Designing a nanobody against a Trueperella AbiEi domain protein

The target was an AbiEi antitoxin C-terminal domain-containing protein from Trueperella, possibly just one domain of it. The site combined a helical surface of hydrophobic and charged side chains with nearby loops, including the proline-rich end of the chain.

Target sequence: MTLHIYQPQSLAEHHEARTLAGAGLMIDIGDIGYVGVDLCKTPESRAQLLAMRKPGKAFVRESALFIHTGWHTPQLQEQVDAVPASSIPGTDLTEVGGKFVTTLERTAIDLMANREDSVELLCLLVRAGTSVAAIEQRAYQLSTHGITRVREILTQLPRELGQPLSPSP

Starting nanobody: QVQLVESGGGLVQAGDSLRLSCAASGRTDDILVMGWFRQAPGKERERVASIFTRIGLTDYADSVKGRFTISRDNAKRTLYLQMNTLKPEDTAVYYCAALTVSLQRYWGQGTQVTVSS

In silico complex, binder last:
């Protein structure tokens, strides 16, 4: 299915689109325009969206997080995180909607190396289909920037991290 | 290490709005997720809404989507639940809850919400 991009044509339309994006009803994709949140419900649709800005690249860091989980930051509106696929080991890549994206594990590792709120983002990635154990296993195979700090954080986290808040008996 | 105190409950009419507050104190820097749960008489406690404390991602039970809004004031360490278009089915004791990065769970004492026809 082809994504429909809304491109405002007047100041009033720009204001309305920004208001809808602030309310969480649209996603602001910069100079490309806006897309309704209802059209970005799947990892495949989110990968297709980002490929409009960075075709032929592998998505990493915050862009991979958005593809896998749907969560986005202001940085997504300003910059799509994409690199040549050849710069990423094949074991760290997966295909989503025909686009290269770092795996859940590699995405978690890259975010943990660079962000203080990374434990919350790791929870989102676990809910999308990985585990602390899987992320840790991959972290011990890598020598990327910040990996020692990433490994230290991972050894301190409970294995069950990412489970939802449950009622007490 | 974490204390949670709810307020704002009361008796209201169907269709009314009510805002619950939860003040968090103690070692609140370790809190990962906060949420509201409710328990009606004779029923199991159920999740109403939750929010990640730093990234702000929210989640809602289907029965309250579009009517309830969870929010947090980071400066005041206060969690809110705005409840609009209240129904008699929303009658329950509402509990504030917090989950830490070490998976410790804390509960408030609860606040009663009663919605009359």
């Amino acid at each position: 299915m082809t994504l429909h991009i809304y491109q405002p044509q007047s100041l009033a339309e720009h204001h309305e689109a920004r208001t809808l994006a602030g309310a969480g009803l649209m996603i602001d994709i910069g100079d490309i325009g806006y897309v309704g949140v209802d059209l970005c419900k799947t990892p495949e649709s989110r990968a297709q969206l980002l490929a409009m800005r960075k075709p032929g690249k592998a998505f990493v860091r915050e862009s991979a997080l958005f593809i896998h989980t749907g969560w986005h930051t202001p940085q997504l509106q300003e910059q799509v995180d994409a690199v040549p696929a050849s710069s990423i080991p094949g074991t760290d890549l997966t295909e989503v909607g025909g686009k290269f994206v770092t795996t859940l594990e590699r995405t978690a590792i890259d975010l943990m190396a660079n962000r203080e709120d990374s434990v919350e983002l790791l929870c989102l990635l676990v809910r999308a289909g990985t585990s602390v154990a899987a992320i840790e296993q991959r972290a011990y195979q890598l020598s990327t920037h910040g990996i020692t700090r990433v490994r230290e954080i991972l050894t301190q986290l409970p294995r069950e991290l990412g489970q939802p808040l449950s009622p007490s008996p | 290490q974490v204390q949670l105190v709810e307020s704002g409950g009361g008796l209201v009419q169907a269709g009314d709005s009510l805002r619950l507050s939860c003040a968090a104190s103690g070692r609140t820097d370790d809190i990962l997720v906060m949420g509201w749960f409710r328990q009606a008489p004779g029923k199991e406690r159920e999740r109403v809404a939750s929010i990640f404390t730093r990234i702000g991602l929210t989640d809602y039970a289907d029965s309250v989507k579009g009517r309830f809004t969870i929010s947090r004031d980071n400066a005041k360490r206060t969690l809110y639940l705005q409840m609009n278009t209240l129904k008699p089915e929303d009658t329950a004791v509402y509990y504030c809850a917090a989950l830490t990065v070490s998976l410790q769970r804390y509960w408030g004492q609860g606040t009663q919400v009663t919605v009359s026809s």

None of these binders was made or tested, so every structure and binding effect here is a prediction. Numbering is sequential along each chain and follows no antibody scheme.

In the starting model, binder CDR2 residues F52, I55 and L57 gathered around target L124, while T53 and the backbone of R54 and I55 hydrogen-bonded to target E120. In CDR1, L32 lay against the same helix and V33 against target L165. In CDR3, L99 also met L165, and L103 rested on target P158, E160 and L161. Framework residues F37, R45 and W107 surrounded target P167.

1. Binding with L to V at position 57 and L to V at position 99 was predicted to improve. Both shorter side chains kept their partners: V57 lay against target W71 and L124, and V99 against target L165. Binder R105 also gained a hydrogen bond to the backbone of target S166. The smaller residues may have let the surfaces settle together, but neither change could be credited alone. Both were carried forward.

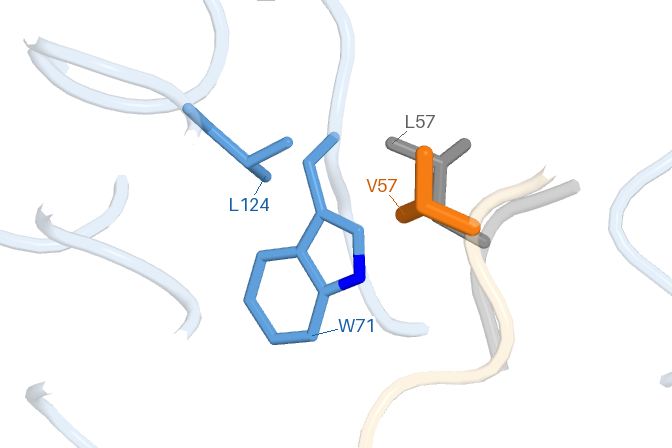
L to V at position 57, with the old side chain in gray, the new one in orange, and target W71 and L124 in blue. In every panel, a dashed line is a polar contact in that particular model; the text follows the consensus of the predictions, so the two can differ.

2. The binder was modified with V to L at position 57 and R to K at position 105, and its predicted affinity fell sharply. V57 had contacted target W71 and L124, and R105 in CDR3 had hydrogen-bonded to target S166. The variant could not be placed reliably on the target. Lysine keeps arginine's charge but lacks its broad hydrogen-bonding group, which may have mattered, as may the longer side chain at 57. Neither change was kept.

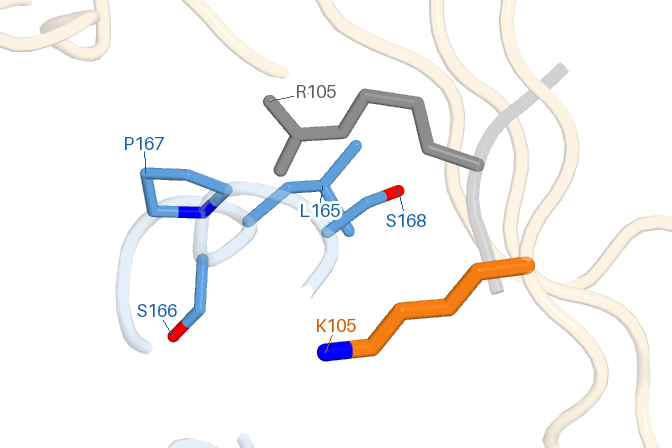
R to K at position 105, beside target L165, S166, P167 and S168.

3. Changing V to F at position 99 made predicted binding much stronger. Like valine, phenylalanine sat against target L165, and its ring plausibly covered that leucine more fully. Nearby contacts rearranged too: binder W107 reached target S168, binder F37 left L165 and S166, and binder R105 lost its bond to the S166 backbone. The gain may therefore have involved the fit of the whole target tail. This became the best design so far, carrying V57 and F99.

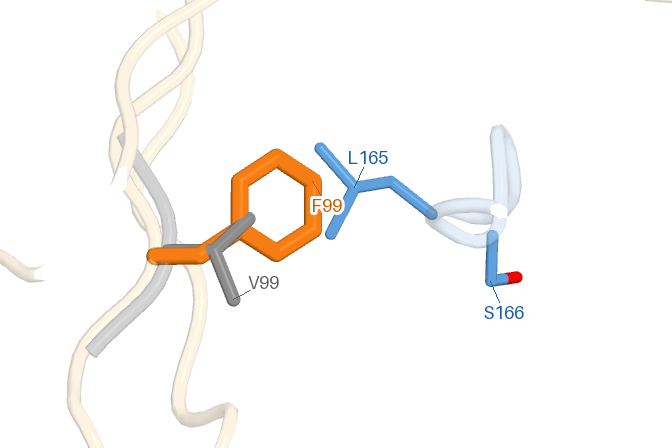
V to F at position 99, beside target L165 and S166.

4. Binding with V to I at position 57 worsened greatly in the prediction. In the best design so far, V57 rested only on target L124, whereas isoleucine reached W71 as well. The added contact did not explain the loss, although the extra methyl group may have disturbed how CDR2 sat. Valine stayed.

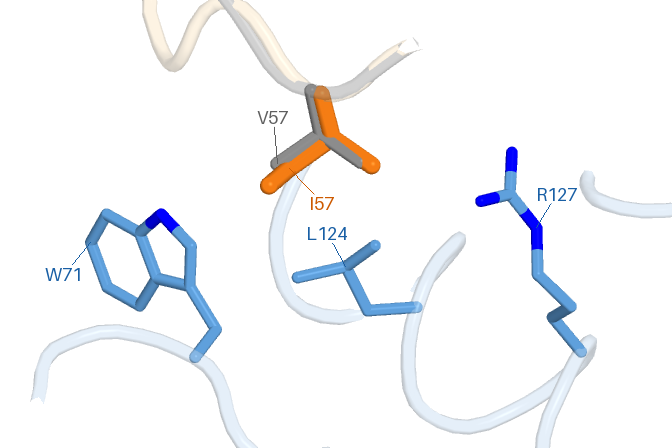
V to I at position 57, beside target W71, L124 and R127.

5. The binder received V to L at position 57 and L to M at position 103, and its computed affinity dropped steeply. Leucine at 57 still touched target L124. Methionine at 103 kept target P158 and E160 but lost L161. Either extra bulk at 57 or the missing hydrophobic contact could have been responsible, and this trial alone could not separate them. Both changes were dropped.

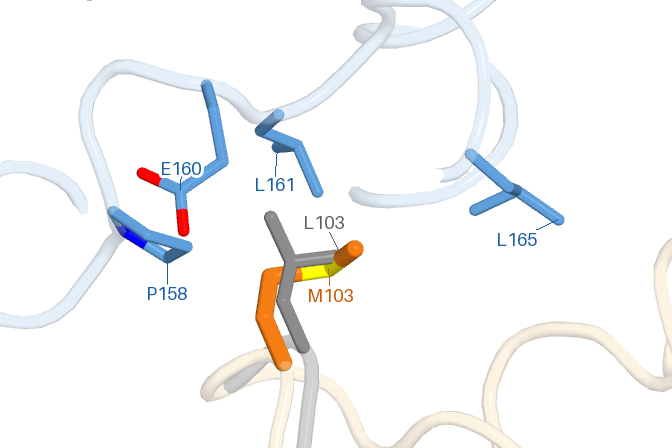
L to M at position 103, beside target P158, E160, L161 and L165.

6. Changing V to M at position 101 made little difference to predicted binding. This CDR3 valine only grazed target V119, L157, P158 and L161, while methionine made firmer contact with V119. Any benefit may have been offset by the cost of ordering a flexible side chain. V101 was retained.

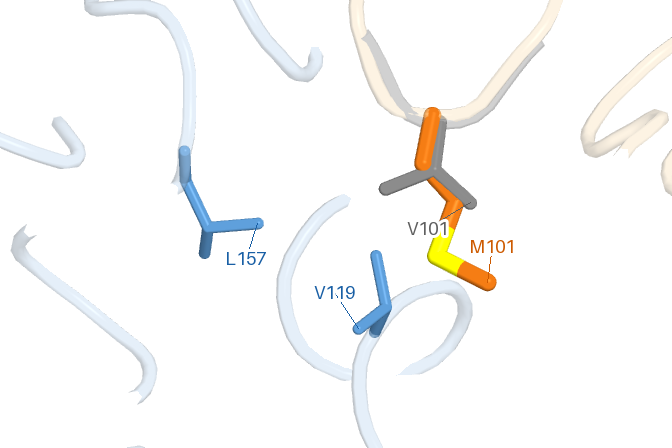
V to M at position 101, beside target V119 and L157.

7. Binding with D to T at position 59 was predicted to be far worse. D59 in CDR2 had only brushed target R127, and the variant had no dependable binding geometry. So light a contact hardly accounted for the loss, but opposite charges attract without tight packing, and threonine may have removed a useful attraction to the arginine. D59 stayed.

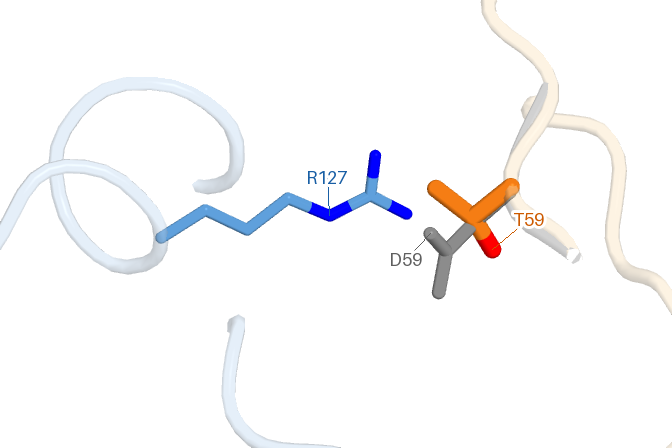
D to T at position 59, overlaid on the earlier design's pose near target R127.

8. The binder was altered by F to W at position 52, and its modelled affinity fell a long way. F52 had lain across the target helix, contacting E120, C123, L124 and R127. With tryptophan, no convincing complex emerged. The larger ring probably did not fit a spot that suited phenylalanine, and the change was discarded.

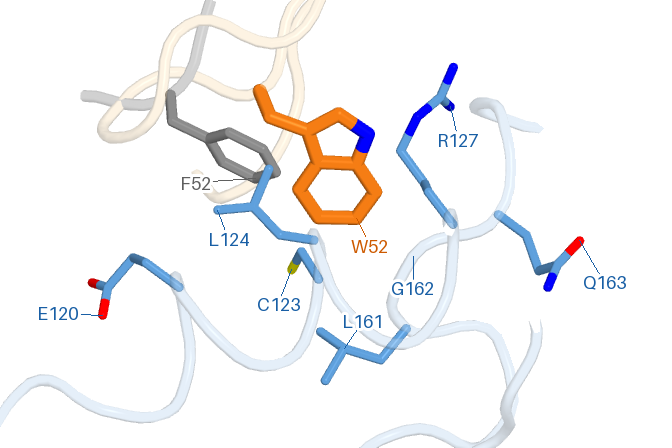
F to W at position 52, with target residues including E120, C123, L124 and R127.

9. Changing D to R at position 59 made predicted binding much weaker. The binder's placement again became uncertain. Arginine put a positive charge where aspartate had been close to target R127, so repulsion was plausible. Since neutral threonine had also fared badly, losing the acid was the simplest explanation for both results. Aspartate was kept.

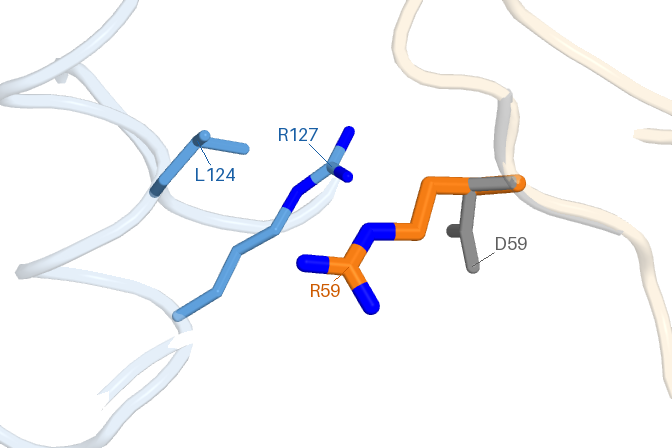
D to R at position 59, overlaid on the earlier design's pose near target L124 and R127.

10. Binding with R to K at position 54 was predicted to hold. Like arginine, lysine lay against target E120 and hydrogen-bonded to it through the binder backbone. Both side chains are long and positive, which likely suited this acidic neighbor about equally. With no clear gain, R54 remained.

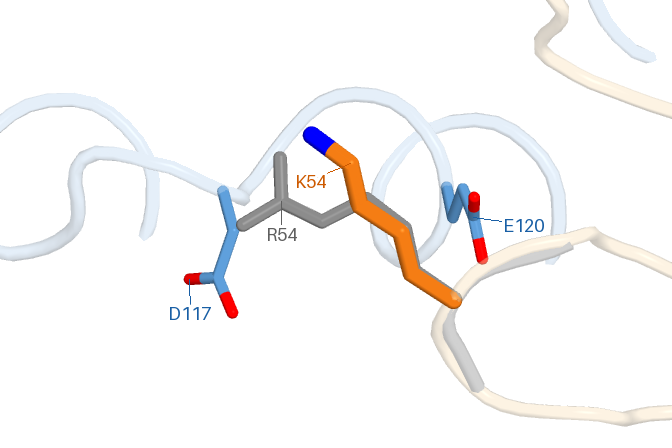
R to K at position 54, beside target D117 and E120.

11. The binder was modified with R to S at position 54, and its expected affinity fell sharply. Serine formed a hydrogen bond to target E120, but the earlier packing and backbone bond were gone, and the binder shifted on the target. Together with the lysine result, this suggested that length, positive charge or both helped hold CDR2 in place. The change was not kept.

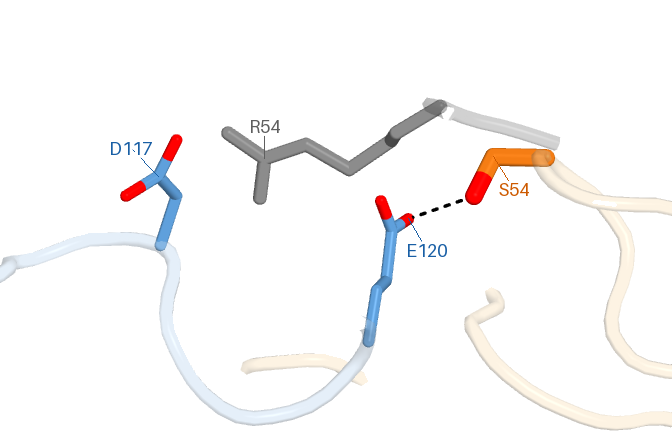
R to S at position 54, beside target D117 and E120.

12. Changing V to I at position 33 and S to D at position 102 made computed binding far weaker. V33 had rested on target L165, and S102 in CDR3 had just skimmed target P158. The variant gave no trustworthy arrangement to inspect. Isoleucine might have crowded L165, or aspartate might have been unwelcome near a target loop carrying E160, but the effects could not be separated. Both were dropped.

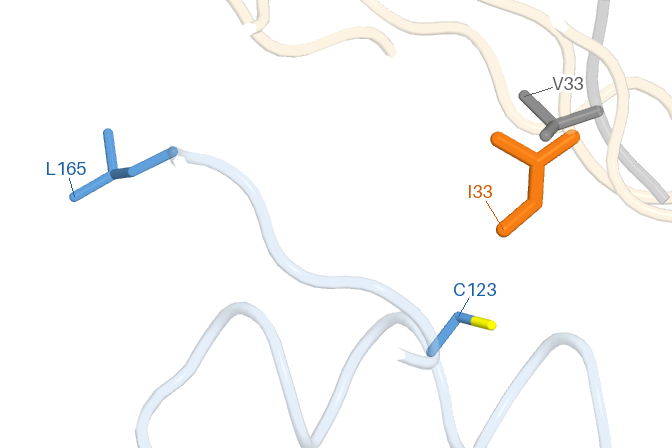
V to I at position 33, beside target C123 and L165.

13. Binding with L to M at position 103, this time alone, held about level in the prediction. Methionine again kept target P158 and E160 and lost L161, so that contact appeared dispensable. This pointed to leucine at 57 as the likelier cause of the loss in trial 5, consistent with the poor result for isoleucine there. L103 stayed.

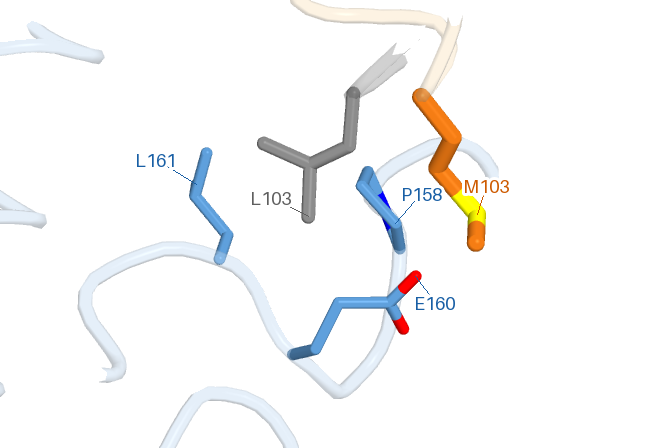
L to M at position 103, beside target P158, E160 and L161.

14. The binder received L to D at position 32, and its predicted affinity dropped steeply. L32 had leaned on target E120, and the variant found no well-defined position on the target. Aspartate removed a hydrophobic surface and would have set one negative charge beside another, either of which could have hurt. Leucine was retained.

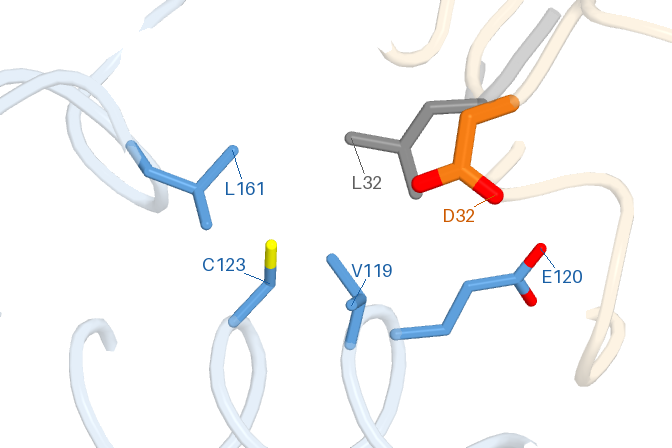
L to D at position 32, overlaid on the earlier design's pose near target V119, E120, C123 and L161.

15. Changing V to M at position 101 and R to T at position 105 made modelled binding much weaker. V101 had made only glancing contacts, but R105 had hydrogen-bonded to target S166 and the backbone of S168. The new complex was too uncertain to interpret. Because methionine at 101 had been tolerated alone, suspicion fell on threonine, which was probably too short to reach the target tail. Neither change was kept.

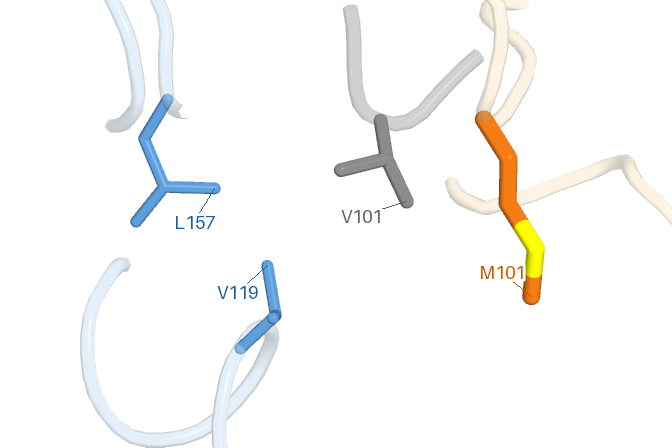
V to M at position 101, overlaid on the earlier design's pose near target V119 and L157.

The best design overall came from trial 3 and differed from the start by L to V at position 57 and L to F at position 99. It was predicted to bind far better than the starting nanobody, with moderate confidence in the modelled interface.

Final nanobody: QVQLVESGGGLVQAGDSLRLSCAASGRTDDILVMGWFRQAPGKERERVASIFTRIGVTDYADSVKGRFTISRDNAKRTLYLQMNTLKPEDTAVYYCAAFTVSLQRYWGQGTQVTVSS

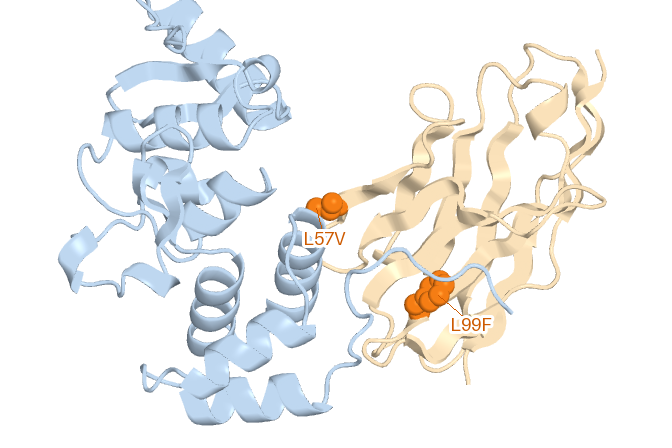
The final complex, with the target in pale blue, the binder in pale orange, and the changed side chains V57 and F99 as orange spheres.

On the target helix, the predictions favored a closely fitted CDR2: phenylalanine at 52, a small valine at 57 against target L124, a long positive residue at 54 beside target E120, and aspartate at 59 near target R127. Leucine at 32 supported this patch from CDR1. Binder T53 and I55 also held E120, though they were never varied.

Along the target's loops and tail, the predictions favored an aromatic ring at 99 against L165, leucine or methionine at 103, and probably arginine at 105 for its hydrogen bonds. Position 101 accepted valine or methionine, while binder V33, F37, R45 and W107 supplied further packing. The models argued against extra bulk at 52 or 57, serine at 54, an acid at 32, and losing the acid at 59. Isoleucine at 33 and aspartate at 102 were disfavored as a pair, with their separate effects unknown.